# Designing a minibinder for riboflavin synthase

Target, riboflavin synthase: MTKKVGIVDTTFARVDMASIAIKKLKELSPNIKIIRKTVPGIKDLPVACKKLLEEEGCDIVMALGMPGKAEKDKVCAHEASLGLMLAQLMTNKHIIEVFVHEDEAKDDKELDWLAKRRAEEHAENVYYLLFKPEYLTRMAGKGLRQGFEDAGPARE

Starting binder: SILKEIKRELEEFYEKLNDLNHDLIFAIKREKKKEGPDEELIAILKEILAIVWPLMIEADAIDEILEKAIKEEDANQ

Here is the predicted structure of the unmutated complex.
Amino acid sequence: MTKKVGIVDTTFARVDMASIAIKKLKELSPNIKIIRKTVPGIKDLPVACKKLLEEEGCDIVMALGMPGKAEKDKVCAHEASLGLMLAQLMTNKHIIEVFVHEDEAKDDKELDWLAKRRAEEHAENVYYLLFKPEYLTRMAGKGLRQGFEDAGPARE
Amino acid sequence: SILKEIKRELEEFYEKLNDLNHDLIFAIKREKKKEGPDEELIAILKEILAIVWPLMIEADAIDEILEKAIKEEDANQ
Repeated sequence: MTKKVGIVDTTFARVDMASIAIKKLKELSPNIKIIRKTVPGIKDLPVACKKLLEEEGCDIVMALGMPGKAEKDKVCAHEASLGLMLAQLMTNKHIIEVFVHEDEAKDDKELDWLAKRRAEEHAENVYYLLFKPEYLTRMAGKGLRQGFEDAGPARE
Repeated sequence: SILKEIKRELEEFYEKLNDLNHDLIFAIKREKKKEGPDEELIAILKEILAIVWPLMIEADAIDEILEKAIKEEDANQ
């Protein structure tokens, strides 16, 4: 009944997405425990997430990253994403990847807003995966985007 | 076993509490987005939610007792 959520972020990320995700999760259910870890960079995420799933007993993990603009940063993000996919398959548990690339935003204000919004949206996905997976099935094929305030009285 | 049966009943009860929790949170959010929100309705929904949350915590406490007892039961087979 109590679900344990791991959250791994990076020191290189320019926005504190983890605090936003934690706040959202705690607003949605009293039965969520949080374990947060911070690693230097996005290529460190797969092993940290795997440890949280296997050693700390997390039911699900959020992997939060902010890849830089350079081509090498995009390659590192792709490598990290593959590592996260392997960690999920090895543990048979979800790792929710939240990568916000710096070049998705025109300036730091927009980057801050985008990263926090996306972290919040994916925290809602974590809640549904843990507590209301049937809601995801009901929403299938309706084209609803995560984080819309009117996600629909449910589409109800 | 009787413990496993009780756990299944507890899980069904928790699912209804979880549905109620989601519906209450969603109803409050939806009402707050309206032009001219019904503040009396929001207050009622929040009052109910404040009762539902302790119930979900207590259901977890019962589940912990059952999980421990079932683990011991299974270890003795």

All structures and outcomes here are model predictions, untested by experiment.

## Met56Arg, Ala59Val, Asp60Tyr, Asp63Glu

After these swaps in its second helix, is the binder predicted to bind more or less avidly?

Result: Far less avidly, it seems, with no reliable placement. In the starting design, which remains the reference, Met56 touches target Pro30 and Asn31, Asp60 hydrogen-bonds to target Thr2, and positions 59 and 63 meet target Met1. Larger side chains may crowd these loop residues.

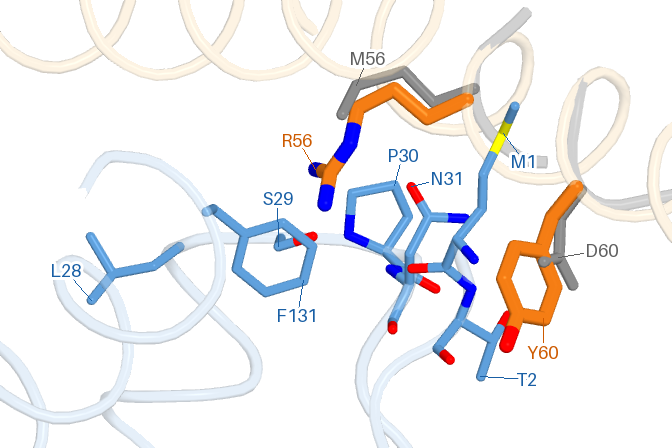
Asp60Tyr and Met56Arg, overlaid on the earlier pose near target Thr2, Pro30 and Asn31, with old side chains gray, new ones orange and target residues blue. Only one of the repeated predictions is pictured each time, with dashes for its possible hydrogen bonds; the description keeps to bonds found in a majority of the models.

## Arg30Glu, Lys33Asp

Sort this first-helix variant by prediction: stronger binder, weaker binder, or no change.

Result: No appreciable change, so the reference stays. Position 30 has no lasting contact either way, and Asp33 loses lysine's contact with target Glu149. Both positions seem peripheral, since they tolerate charge reversal.

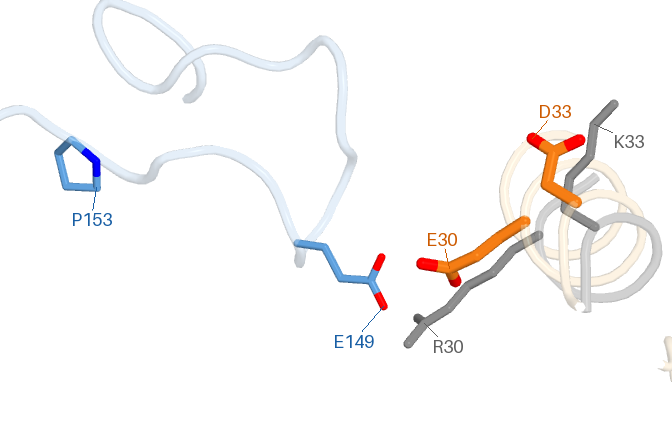
Lys33Asp and Arg30Glu with target Glu149 and Pro153.

## Glu11Phe, Asn18Tyr

Up, down, or flat: predicted binding after these first-helix swaps?

Result: Sharply down, without a dependable pose. Glu11 only grazes target Met1, but Asn18 rests on target Phe131 and hydrogen-bonds to its backbone. A tyrosine ring may not fit there.

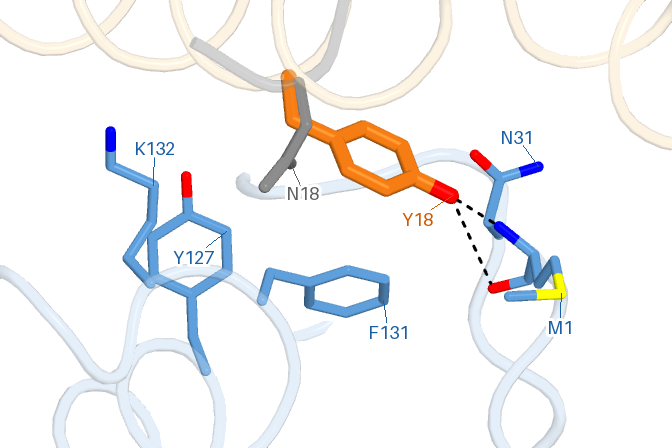
Asn18Tyr near target Phe131 and Lys132.

## Asp19Glu, Phe26Leu, Asp60Asn

Should this variant be expected to bind worse than the reference?

Result: Yes, worse. The longer Glu19 loses aspartate's salt bridge to target Lys132, a plausible cost. Leu26 gains contact with target Phe148, while Asn60 preserves the hydrogen bonds to target Thr2.

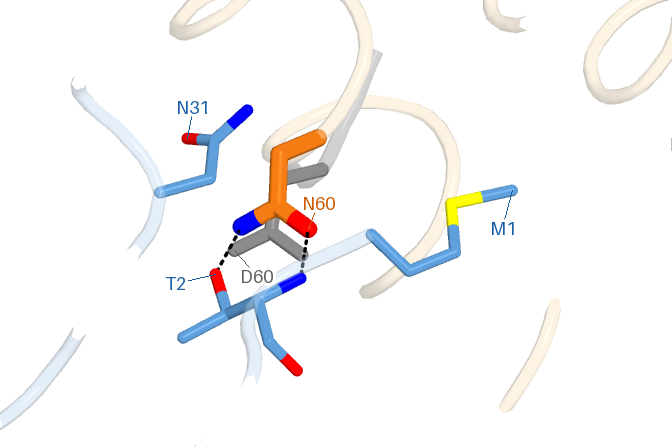
Asp60Asn beside target Met1, Thr2 and Asn31.

## Asp19Trp, Asn21Met, His22Leu, Ala59Met

Does the modelled binder hold on more or less avidly after these swaps?

Result: Much less avidly, with its position left uncertain. The new hydrophobic side chains cannot reproduce Asp19's salt bridge to target Lys132, or the hydrogen bonds from Asn21 to the target's Leu28 backbone and from His22 to its Tyr128. Any of these losses could matter.

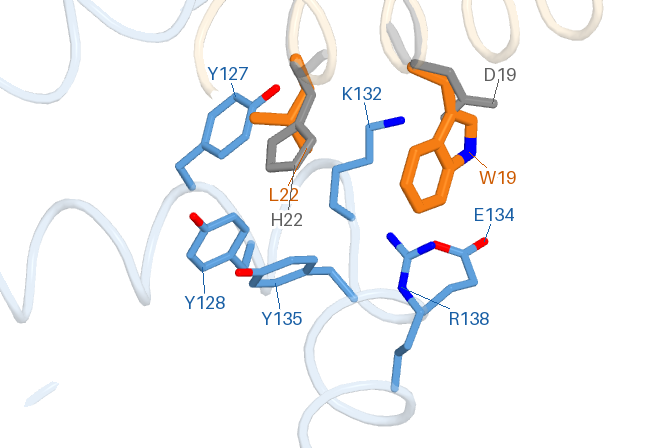
His22Leu and Asp19Trp near target Tyr127, Tyr128 and Lys132.

## Lys33Asn, Trp53Asn, Ile57Ser, Ala59Leu

Which bin does the prediction choose: stronger, weaker, or unchanged?

Result: Far weaker, and no trustworthy complex emerges. In the reference's second helix, Trp53 covers target Glu27 through Pro30, and Ile57 also leans on that proline. Small polar replacements probably strip away this hydrophobic cover.

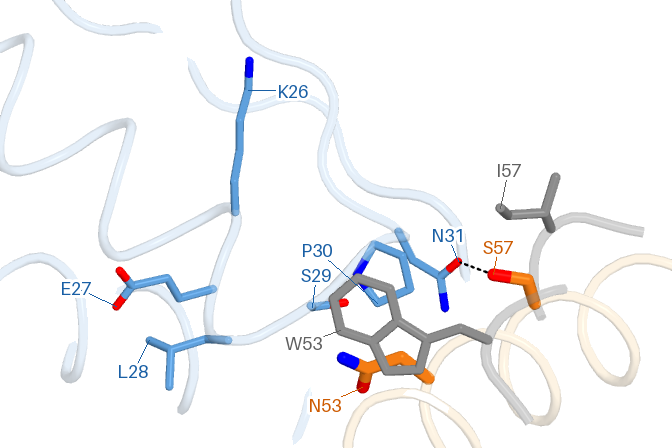
Trp53Asn and Ile57Ser near target Glu27 through Pro30.

## Glu11Arg, Asn18His, Asp19Ala, Ile25Met

Is computed binding up, down, or flat with this first-helix variant?

Result: Far down, with no settled pose. Ala19 cannot pair with target Lys132, and the swaps at 18 and 25 alter residues that meet target Phe131 and Leu28. Their separate effects are unknown.

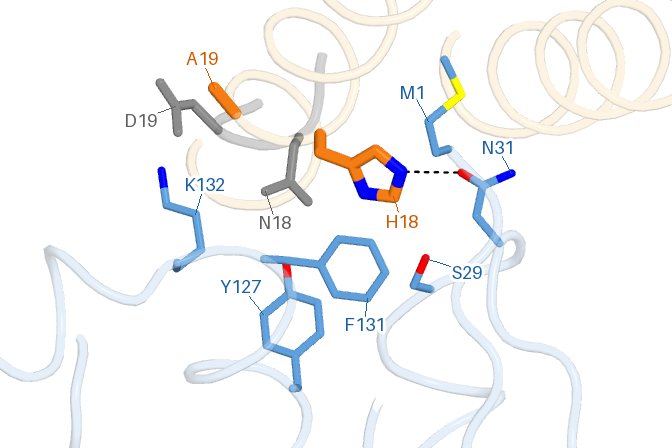
Asn18His and Asp19Ala near target Phe131 and Lys132.

## Leu10Phe, Glu11Asp

In deciding what to keep, should we expect this pair to bind worse than the reference?

Result: Yes, worse. Early in the first helix, Asp11 now meets target Met1, but Phe10 loses leucine's contact with it. Binder Asn18 also loses its hydrogen bond to target Phe131, and Tyr14 its packing on target Asn31, suggesting that the helix shifts.

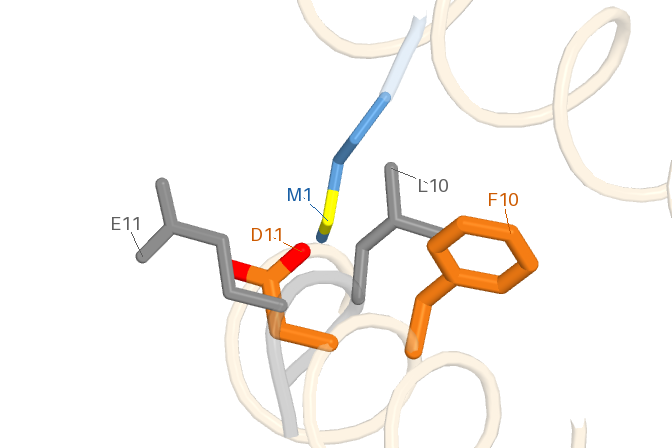
Glu11Asp and Leu10Phe beside target Met1.

## Leu10Asn, Tyr14Phe, Lys29Leu, Arg30Pro

With these first-helix swaps, is predicted binding more or less avid?

Result: More avid, and this becomes the reference. Phe14 still lies against target Met1 and Asn31 without tyrosine's hydrogen bond, while Asn10 only brushes that methionine. Leu29 meets target Glu27, giving up both a salt bridge to target Glu124 and a like-charge encounter with target Lys24. Pro30 makes no steady contact, but binder Phe26 newly reaches target Leu28 and Tyr127. That added hydrophobic packing may help, though no swap can be singled out.

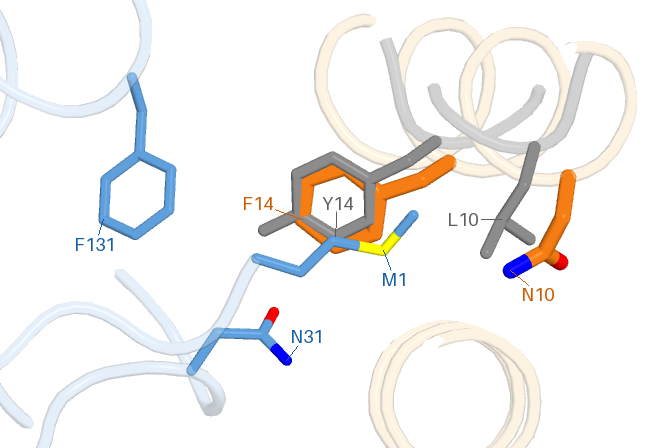
Tyr14Phe and Leu10Asn near target Met1, Asn31 and Phe131.

## Asn10Leu, Leu29Tyr

Sort this pair: predicted stronger, weaker, or unchanged?

Result: Weaker. Leu10 regains packing on target Met1, but Tyr29 trades target Glu27 for Phe148, and binder Phe26 loses target Tyr127. That lost aromatic contact may outweigh the gains.

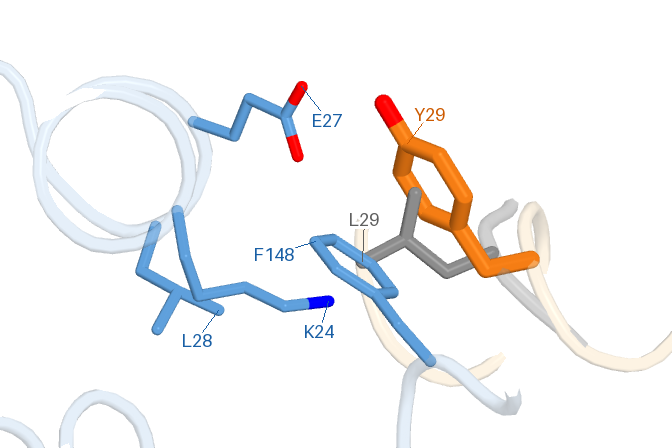
Leu29Tyr with target Glu27, Leu28 and Phe148.

## Asn10Met, Asn18Asp, Phe26Lys, Met56His

Up, down, or flat: expected binding after these swaps?

Result: Steeply down, with no credible placement. Lys26 puts a charge where phenylalanine nestles against target Leu28, Tyr127 and Tyr128. Asp18 cannot donate asparagine's hydrogen bond, and His56 brings polarity beside target Pro30. Each could contribute.

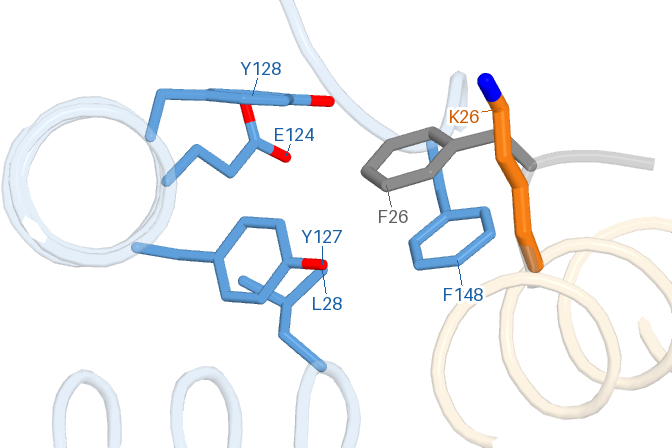
Phe26Lys near target Leu28, Tyr127 and Tyr128.

## Ile25Val, Asp38Asn

Is this variant predicted to bind worse than the reference?

Result: No, better, and it takes over as the reference. The smaller Val25 keeps the contact with target Leu28, and loop position 38 has no stable contact before or after. Binder Lys33 even approaches the like-charged target Lys24. The contacts do not explain the gain.

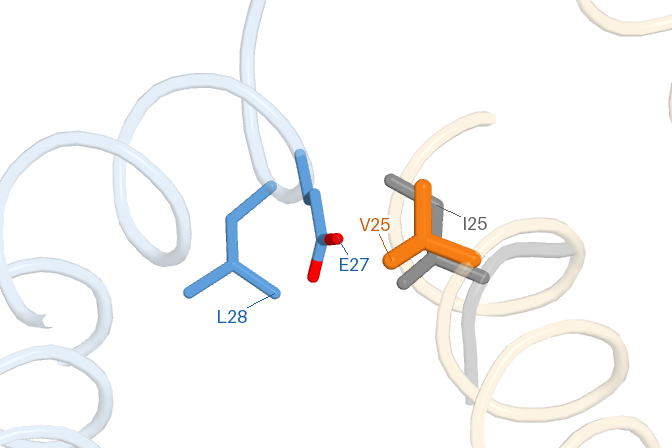
Ile25Val beside target Glu27 and Leu28.

## Asn21Gln, Ile57Met, Asp60Asn

After these swaps, does the model suggest more or less avid binding?

Result: Far less avid. All three positions keep their contacts, and Gln21 adds a hydrogen bond to target Tyr127. Binder His22 switches its hydrogen bond from target Tyr128 to Tyr127, and Asn18 stops packing on target Phe131. These modest shifts hardly account for so large a drop.

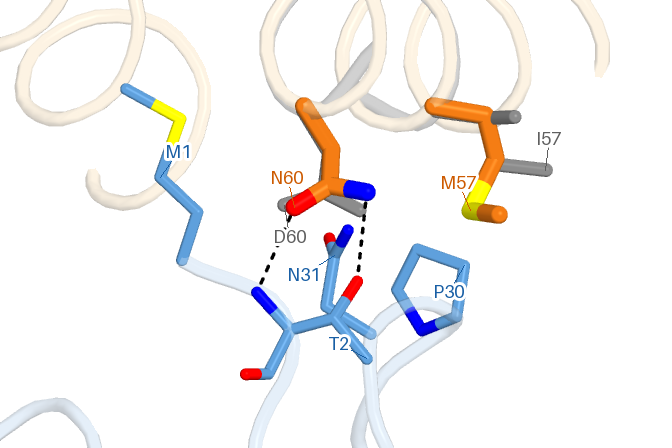
Asp60Asn and Ile57Met near target Thr2 and Pro30.

## Asn18Val, Ile44Thr, Asp60Ser

Stronger, weaker, or no change: where does the prediction put this variant?

Result: Stronger, making it the new reference. Val18 exchanges a backbone hydrogen bond for packing on target Lys132 as well as Phe131. Ser60 keeps the hydrogen bonds to target Thr2 with less bulk, while position 44 remains out of steady contact. Compact side chains may suit 18 and 60, though neither swap is isolated. Binder His22 again switches its hydrogen bond to target Tyr127, so that switch alone is unlikely to explain the previous drop.

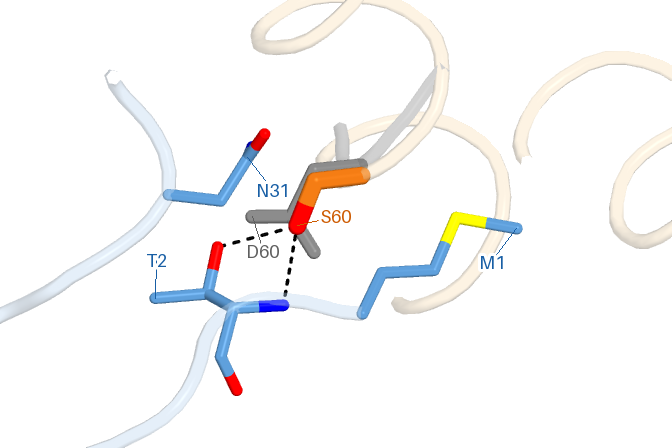
Asp60Ser beside target Met1, Thr2 and Asn31.

## Glu11Trp, Phe26Tyr, Ala59Met

Does predicted binding go up, down, or stay flat with these swaps?

Result: Down. Trp11 and Met59 both lie against target Met1. Tyr26 adds hydrogen bonds to target Glu124 and Tyr128 but loses phenylalanine's packing on Tyr127 and Tyr128. The new bonds may not repay that loss and the cost of taking a hydroxyl out of water.

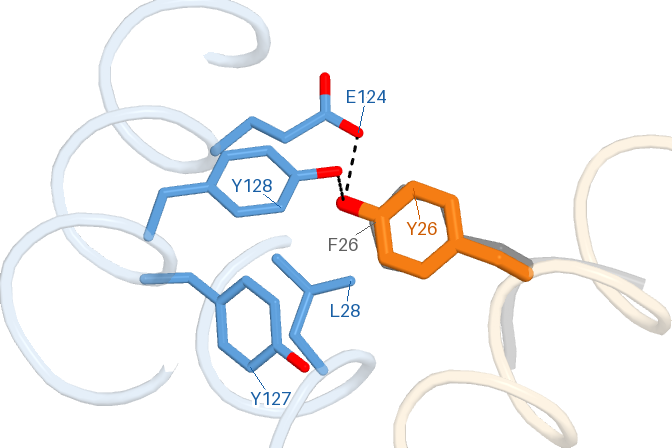
Phe26Tyr among target Leu28, Glu124, Tyr127 and Tyr128.

## Leu29Asn, Trp53Thr, Ile57Phe

Should we expect worse binding from this variant than from the reference?

Result: Yes, far worse, and its pose is unreliable. Leu29 makes only glancing contacts, so the likelier causes lie around target Pro30. Thr53 lacks tryptophan's broad face, and Phe57 may be too bulky.

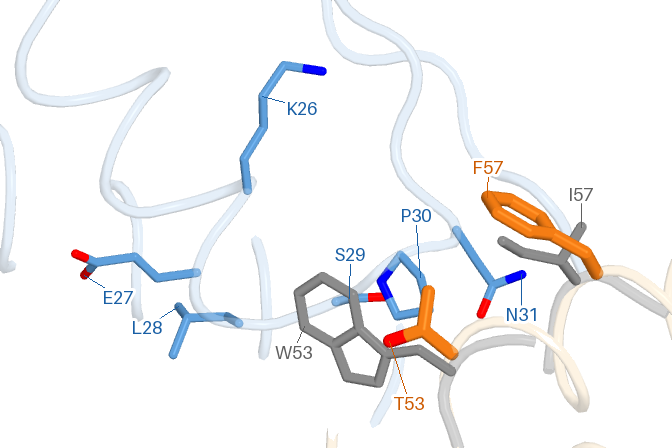
Trp53Thr and Ile57Phe, overlaid on the earlier pose near target Glu27 through Pro30.

## Asn21Trp, Phe26Tyr, Leu29Tyr, Ile57Met

Is binding computed to be more or less avid after these swaps?

Result: Much less avid, with no convincing pose. Trp21 puts a large ring where asparagine hydrogen-bonds to the target's Leu28 backbone, possibly crowding it. The other three swaps each appear in earlier weaker variants, so the cause stays uncertain.

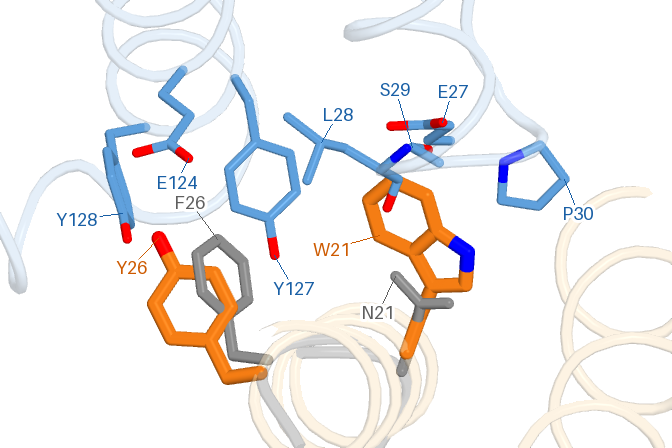
Phe26Tyr and Asn21Trp, overlaid on the earlier pose near target Leu28, Tyr127 and Tyr128.

## The best design

The best design carries Leu10Asn, Tyr14Phe, Asn18Val, Ile25Val, Lys29Leu, Arg30Pro, Asp38Asn, Ile44Thr and Asp60Ser. It is predicted to bind far better than the start, with a confidently modelled interface.

Final binder: SILKEIKRENEEFFEKLVDLNHDLVFAILPEKKKEGPNEELIATLKEILAIVWPLMIEASAIDEILEKAIKEEDANQ

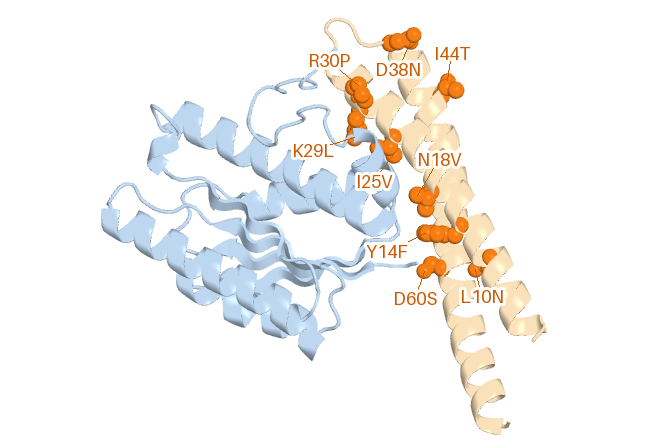
The final complex, with the target pale blue, the binder pale orange and side chains that differ from the start as orange spheres.

## What this target wants

On the binder's first helix, the predictions favor Phe14 against target Met1, Asn31 and Phe131, compact Val18 against Phe131 and Lys132, Val25 against Leu28, and Phe26 against Leu28, Tyr127 and Tyr128. They also favor retaining Asp19, Asn21 and His22 as polar partners for target Lys132, the Leu28 backbone and Tyr127, respectively.

On the second helix, they favor hydrophobic Trp53, Met56 and Ile57 around target Pro30, with a small hydrogen-bonding residue such as Ser60 facing target Thr2.

They disfavor rings at binder positions 18, 21 and 60, polar groups at 26, shrinking Trp53 and losing Asp19's salt bridge. Extra hydrogen bonds alone do not ensure better predicted binding. Because every variant combines swaps, each of these preferences remains an inference.